# A nanobody against a barstar domain protein

The target is a barstar (barnase inhibitor) domain-containing protein from Actinomycetes, and the sequence may be just one domain of it. Its site comprises the N-terminal strand, the following loop, neighbouring strands and a C-terminal helix.

Target sequence: MIRFFDRQFAEEYETYLAVEMRGDGLHARFDDLTLSVWDDETLADFLDGLVADFRGWTGQRTWRINHLTLNAAFQSGGHVSLGWTLQRWLTRADSWQATLTTWIEAGEELAALASDVRAFVTHS

Starting nanobody: QVQLVETGGGLVQPGGSLRLSCTASGFDDDFSVMHWVRQAPGKGLEWLSSIRRDGGLTSYADSVKGRFTISRDNAKNTLYLQMNSLQPDDTAVYFCARFEFIIFSGRPGYWGQGTQVTVSS

Backbone model:
């Protein structure tokens, strides 16, 4: 399970939220994630780019901000693997990180995910 | 079952004031942020304001900034919206809310029944 919650809009260009990952034997949480329109690429734009390439790509595509990384790889059979990595510190050697991999069918399911992410993180 | 109950709505004249309350039960969980939203007749939901559990980082939509004030009393599990300088365009059902997004499970909102605010001369 990957959960975004406690969303707050701070000024017109920043969104604060909490992220939680739960799996069998895994629980990780970061309460103060910041998303900005000043980032090189927003999460919503990254996912829309994956939707546009629904026929596939080679290798991994990566979206990264300070505490959250998403790696996307196109798999045979029209699936996309999404590797979500949450980490305490981006540059410290004595940090922790947690990775949860989910998969989704390219096309309508990925488009629905991209739409839901945009609706949740975008100031309306 | 989680319950959010909004009260304090009513009929007021333009320029008037109201204080809305929202009481919560079963929300001693991991949510920190509460919101006020409204729905005017024939329109979609409009976000108005949010506040953290510690009372910090209040934020407001431009349409209500300077007129509305969000606050909370955690000992009473109660969220407030003080509304001043009310105008006919503020006529709506007002809800307190919490939001999450669970990947592959959707975007559930948690809001109460709402309270009607009508601004009319």
């Amino acid at each position: 399970m990957i959960r975004f919650f406690d969303r707050q809009f701070a000024e017109e260009y920043e969104t604060y939220l909490a992220v939680e990952m739960r799996g069998d034997g895994l629980h990780a949480r970061f309460d103060d994630l910041t998303l900005s329109v000043w980032d090189d690429e927003t999460l919503a734009d990254f996912l829309d780019g994956l939707v546009a390439d629904f026929r596939g790509w080679t290798g991994q595509r990566t979206w990264r901000i300070n505490h959250l990384t998403l790696n996307a790889a196109f798999q045979s059979g029209g699936h996309v693997s999404l590797g979500w990595t949450l980490q305490r510190w981006l540059t410290r050697a004595d940090s922790w990180q947690a990775t949860l991999t989910t998969w989704i069918e390219a096309g309508e399911e990925l488009a629905a995910l991209a739409s839901d992410v945009r609706a949740f993180v975008t100031h309306s | 079952q989680v319950q959010l109950v909004e009260t304090g709505g009513g009929l007021v004249q333009p320029g008037g004031s109201l204080r809305l309350s929202c009481t919560a039960s079963g929300f001693d969980d991991d949510f920190s942020v509460m919101h006020w939203v409204r729905q005017a007749p024939g329109k979609g939901l409009e976000w108005l304001s949010s506040i953290r559990r510690d009372g910090g980082l209040t934020s407001y939509a431009d349409s209500v900034k300077g007129r509305f004030t969000i606050s909370r009393d955690n000992a009473k599990n109660t969220l407030y919206l003080q509304m001043n300088s009310l105008q006919p365009d503020d006529t709506a059902v007002y809800f307190c809310a919490r939001f999450e997004f669970i990947i592959f499970s959707g975007r559930p909102g948690y809001w109460g029944q709402g309270t009607q605010v009508t601004v009319s001369s």

All structures and binding effects here are computed rather than measured, so they may be mistaken. Numbering runs sequentially along each chain, without an antibody scheme. Residues belong to the binder unless marked as the target's. Each trial modifies the current lead, initially the starting nanobody.

## The target's first strand and loop

Problem: Trial 1 makes V33Y in CDR1, R52G and S59D in CDR2, and E100K in CDR3. How does it fare?

Solution: It scores far below the current lead. Originally, V33, R52 and S59 hydrogen-bond to the target loop, and E100 forms a salt bridge with target R3. Lysine would put like charges together there, a plausible cost, but the variant cannot be placed reliably.

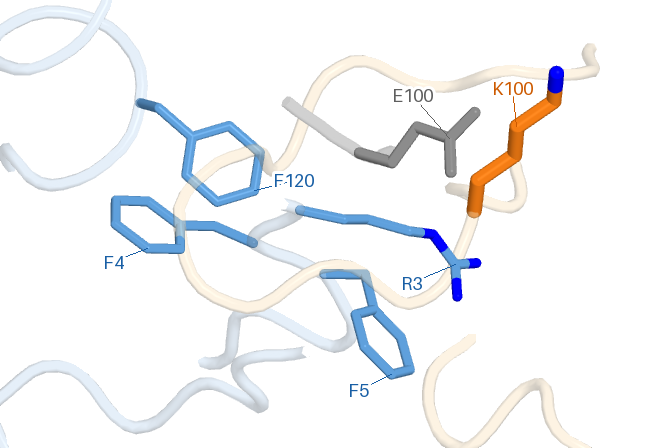
E100K laid onto the earlier pose near target R3 and F5, with the old side chain gray, the new one orange and target residues blue. Here and below, any dashes link polar atoms that lie close in one sampled model; the text follows the consensus of the predictions, so the two can differ.

Problem: What happens in trial 2, with S32L in CDR1 and L57D in CDR2?

Solution: The predicted loss is large. S32 had a backbone hydrogen bond to target D6, while L57 lay against target Q8 and Y16. The new contacts are uncertain, but aspartate may give up that packing and repel nearby target D32.

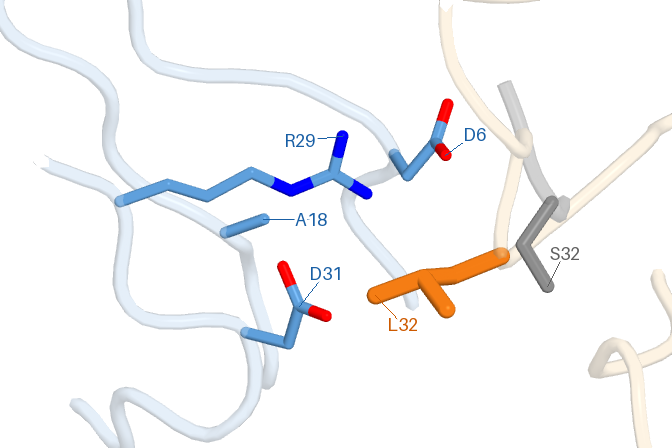
S32L beside target D6, R29 and D31.

Problem: Trial 3 combines S32G, R52N and L57R with F101L in CDR3. What follows?

Solution: The modelled interface improves, and all four swaps carry forward. R57 retains the packing on target Q8 and Y16, adds a hydrogen bond to that glutamine, and takes over the salt bridge to target D32 from position 52. Arginine's long stem and charged tip seem well suited to this double role, although no swap is isolated.

G32 and N52 make little contact. L101 keeps its backbone bond to target F4 and most helix contacts, losing target L113. Elsewhere, R53 gains a salt bridge to target D6, and D30 loses one to target R3.

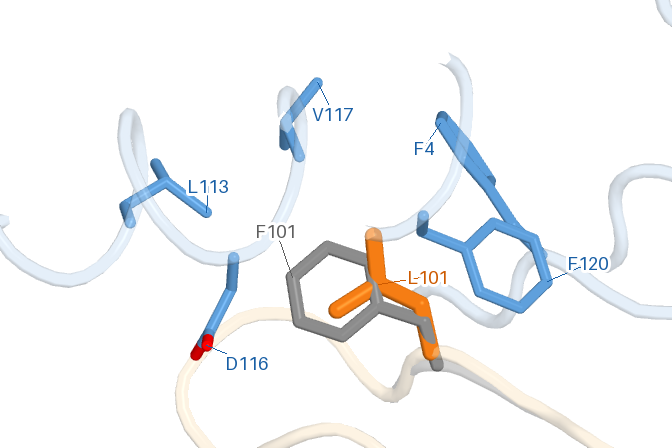
F101L among target F4, L113, V117 and F120.

## CDR3 and the target helix

Problem: How does trial 4 compare, with R57L plus the CDR3 swaps F104G and R107P?

Solution: It scores below the current lead. L57 still packs but cannot pair with target D32. G104 gives up the ring's contacts with target T102 and I104, and P107 loses the salt bridge to target D116. Any of these may contribute.

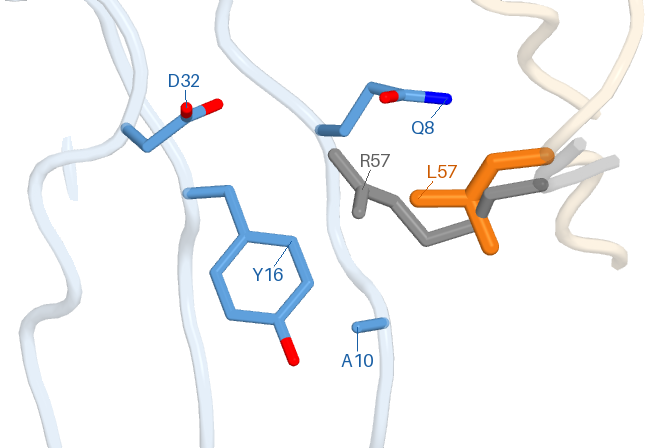
R57L near target Q8, Y16 and D32.

Problem: Trial 5 pairs R107P with D28E in CDR1. What is the effect?

Solution: The modelled interface deteriorates sharply. R107 rested on target D116, A119 and F120, whereas proline only grazes the aspartate. Neither residue at position 28 makes steady contact. Lost helix contacts are a possible cause, but do not explain why this drop exceeds that of trial 4.

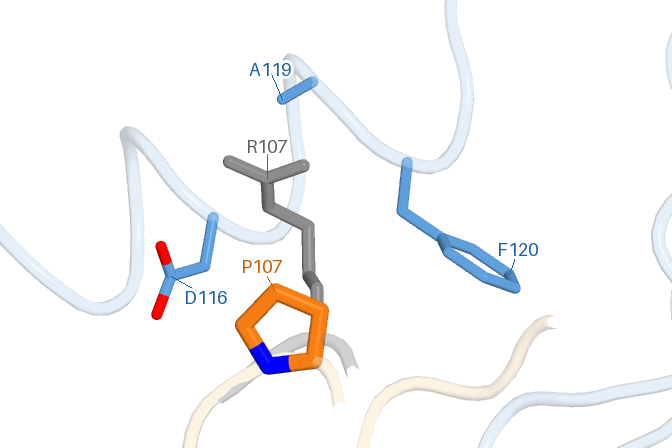
R107P beside target D116, A119 and F120.

Problem: What do V33H, L101M and R107W do in trial 6?

Solution: They are expected to hurt greatly, and no dependable pose emerges. V33 sat against target D6, L101 between the target's strand and helix, and R107 against target D116. Tryptophan cannot keep that last salt bridge, and histidine may crowd the loop.

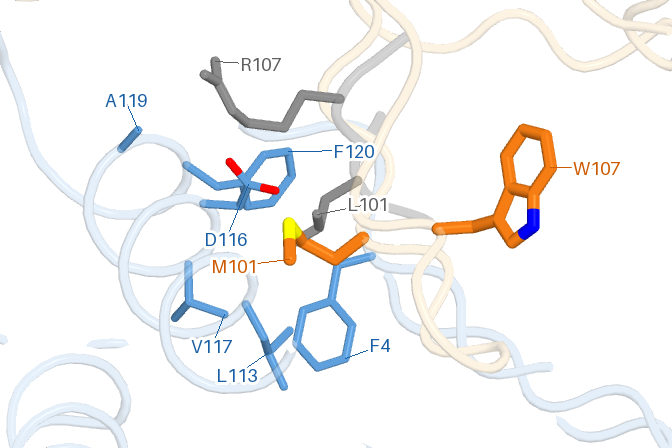
L101M and R107W with target F4, D116 and F120.

## The CDR2 and CDR3 contact patches

Problem: Trial 7 makes S50L, R53Q and R57N in CDR2, along with F104L. Where does it land?

Solution: It lands far below the current lead. L50 touches target Q8 without serine's hydrogen bond, and the neutral Q53 and N57 lose the salt bridges to target D6 and D32. L104 retains part of the ring's packing. The thinner polar network is a likely cost.

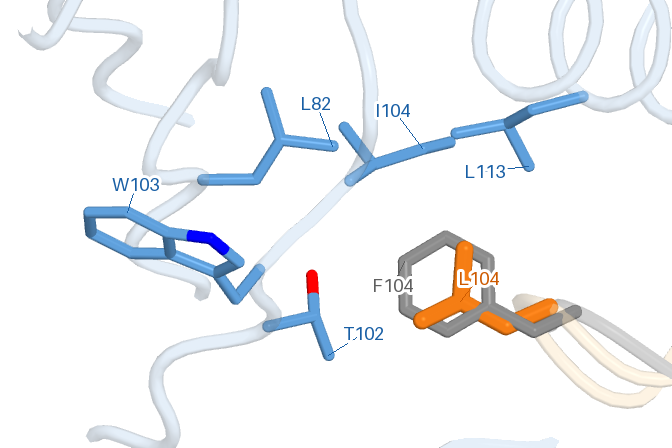
F104L near target T102, I104 and L113.

Problem: And trial 8, with R57N, I103V, F104T and R107K?

Solution: A large predicted loss results, with no trustworthy placement. I103 had joined target I2 backbone to backbone while packing against target W84 and L113. Valine may fill that space less well, and asparagine again lacks the charge to pair with target D32.

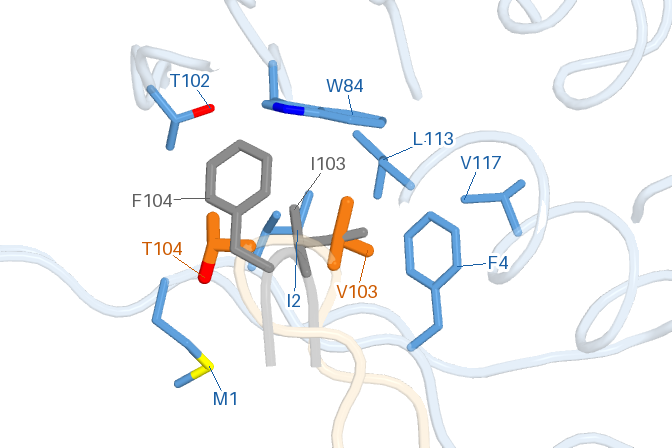
I103V and F104T with target I2, W84, T102 and L113.

Problem: Trial 9 brings D30P into CDR1 and R107P and P108I into CDR3. How does it compare?

Solution: It scores above the current lead, and all three swaps are kept. P107 again surrenders arginine's helix contacts, and neither P30 nor I108 steadily touches the target. However, D29 gains a salt bridge to target R29, and I103 now reaches target F4. Because proline restricts the backbone, these swaps may act by reshaping the loops. The effect of R107P evidently depends on its companions.

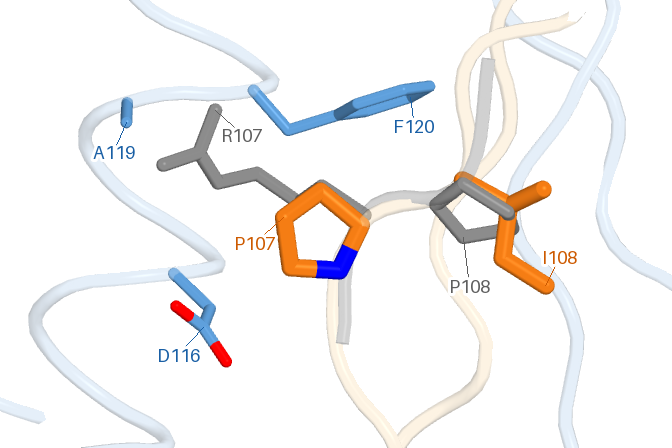
R107P and P108I near target D116, A119 and F120.

## Around the target's polar loop

Problem: What comes of D29G, G32K, E100F and F104M in trial 10?

Solution: The set is expected to hurt badly, and its pose is unresolved. It removes the acids that paired with target R29 and R3, adds a lysine near that basic surface, and replaces the packed F104 ring. Poorer charge matching is a reasonable inference.

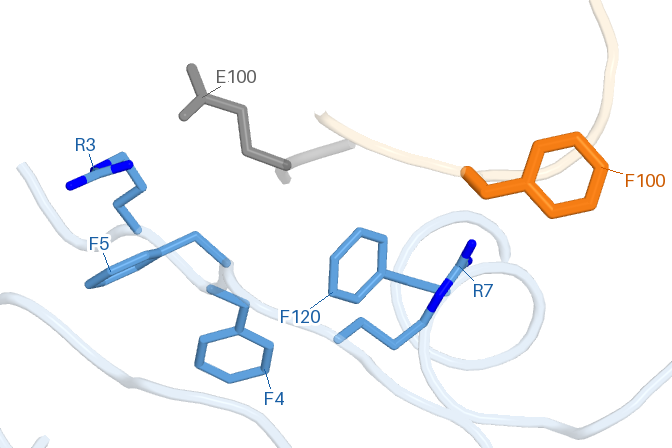
E100F laid onto the earlier pose beside target R3, F5 and R7.

Problem: Trial 11 tries V33H, R53Q and R57H. What is predicted?

Solution: The predicted loss is steep. The new contacts cannot be assigned, but glutamine and mostly neutral histidine are unlikely to replace the arginine salt bridges to target D6 and D32. H33 also adds bulk where valine met the target loop.

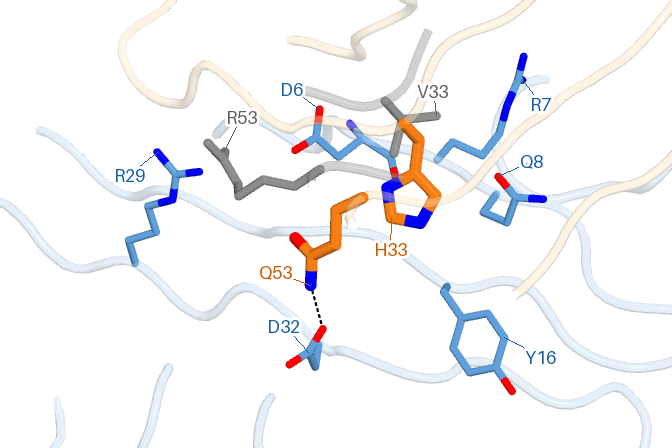
V33H and R53Q near target D6, Q8 and R29.

Problem: Trial 12 restores three starting residues through N52R, R57L and L101F. How does it do?

Solution: It scores far below the current lead. The salt bridge to target D32 returns to position 52, L57 loses arginine's extra hydrogen bond to target Q8, and F101 touches the same residues as leucine. These modest differences do not explain so large a fall.

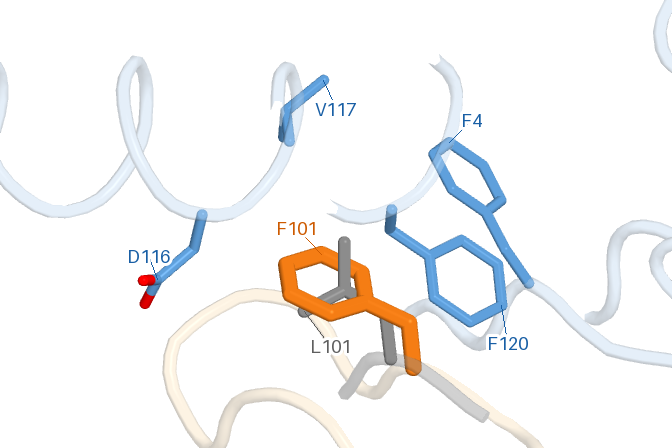
L101F among target F4, D116, V117 and F120.

Problem: What do the CDR2 swaps S50N and R53E bring in trial 13?

Solution: The modelled interface deteriorates greatly. N50 keeps serine's contacts with target Q8 and even adds a hydrogen bond to the backbone of target F9. E53, however, turns a salt bridge with target D6 into a meeting of negative charges, which probably outweighs that addition.

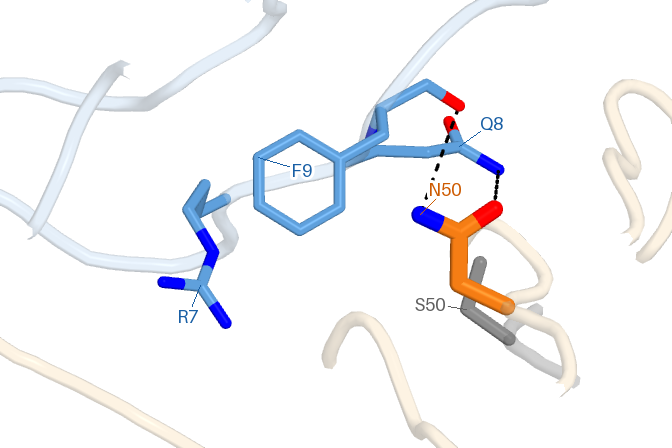
S50N beside target R7, Q8 and F9.

Problem: Trial 14 joins S50Y, R57N and S59R with F99G in CDR3. What results?

Solution: The result is a heavy predicted loss, without a credible pose. S59 and F99 had only brushed the target, while S50 and R57 both hydrogen-bonded to target Q8. Tyrosine may crowd that glutamine, N57 removes the charge facing target D32, and glycine may loosen CDR3.

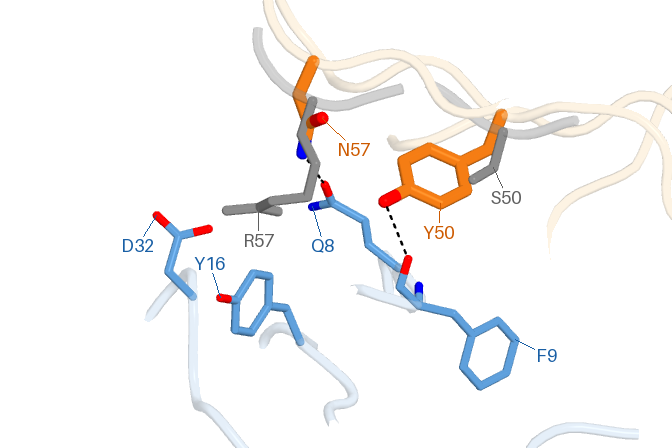
R57N and S50Y with target Q8, F9, Y16 and D32.

## The edges of the interface

Problem: How does trial 15 fare, with D28E and F104G?

Solution: It brings a predicted gain, and both swaps stay. D28 had no steady contact, but the longer E28 reaches target R22 to form a salt bridge. G104 gives up packing on target L82, T102 and I104 and scarcely meets target L113. Both swaps appeared in earlier losses, and E28 made no such bridge in trial 5, so the altered loops may matter. Neither can be credited alone.

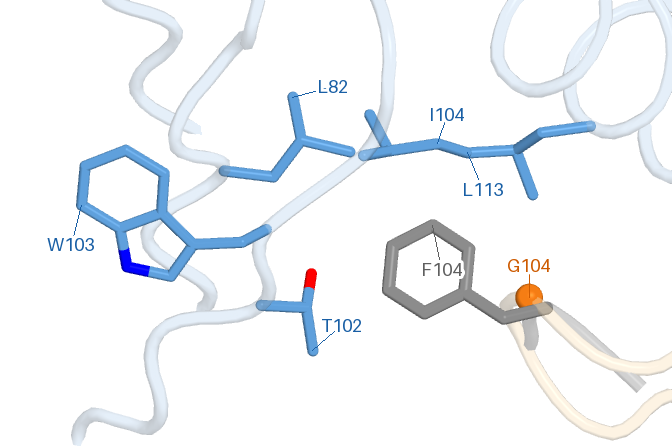
F104G near target L82, T102, I104 and L113.

## The whole interface

The trial 15 design is the best overall, scoring far above the start with a confidently modelled interface. It carries D28E, D30P, S32G, R52N, L57R, F101L, F104G, R107P and P108I.

Final nanobody: QVQLVETGGGLVQPGGSLRLSCTASGFEDPFGVMHWVRQAPGKGLEWLSSINRDGGRTSYADSVKGRFTISRDNAKNTLYLQMNSLQPDDTAVYFCARFELIIGSGPIGYWGQGTQVTVSS

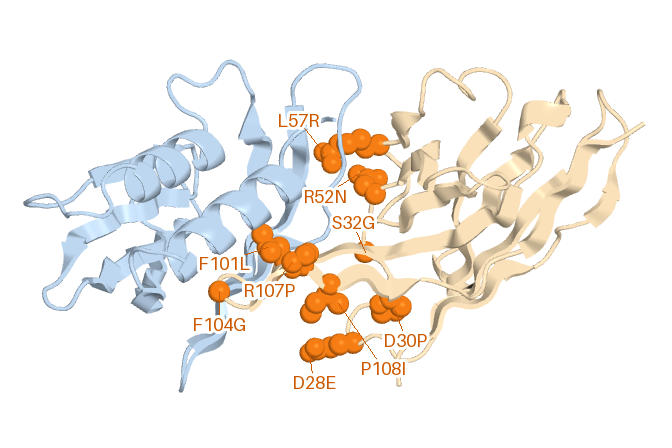
The final complex, with the target pale blue, the binder pale orange and side chains that differ from the start as orange spheres.

The predictions favor a CDR3 that pairs its backbone with target I2 and F4, with hydrophobic L101 and I103 packed between strand and helix and I102 against target M1 and R3. Along the target loop, they favor compact V33 and S50, with H35 and S59 hydrogen-bonding to the target backbone.

Around this core they favor matched charges: E28, D29 and E100 facing target R22, R29 and R3, and R53, R57 and framework K65 facing target D6, D32 and E11. Large side chains at 104 and 107 are dispensable in some loop contexts. On the evidence of combined swaps, the changes to avoid are removing or reversing the charges at 53, 57 and 100, and adding bulk at 32, 33 or 50.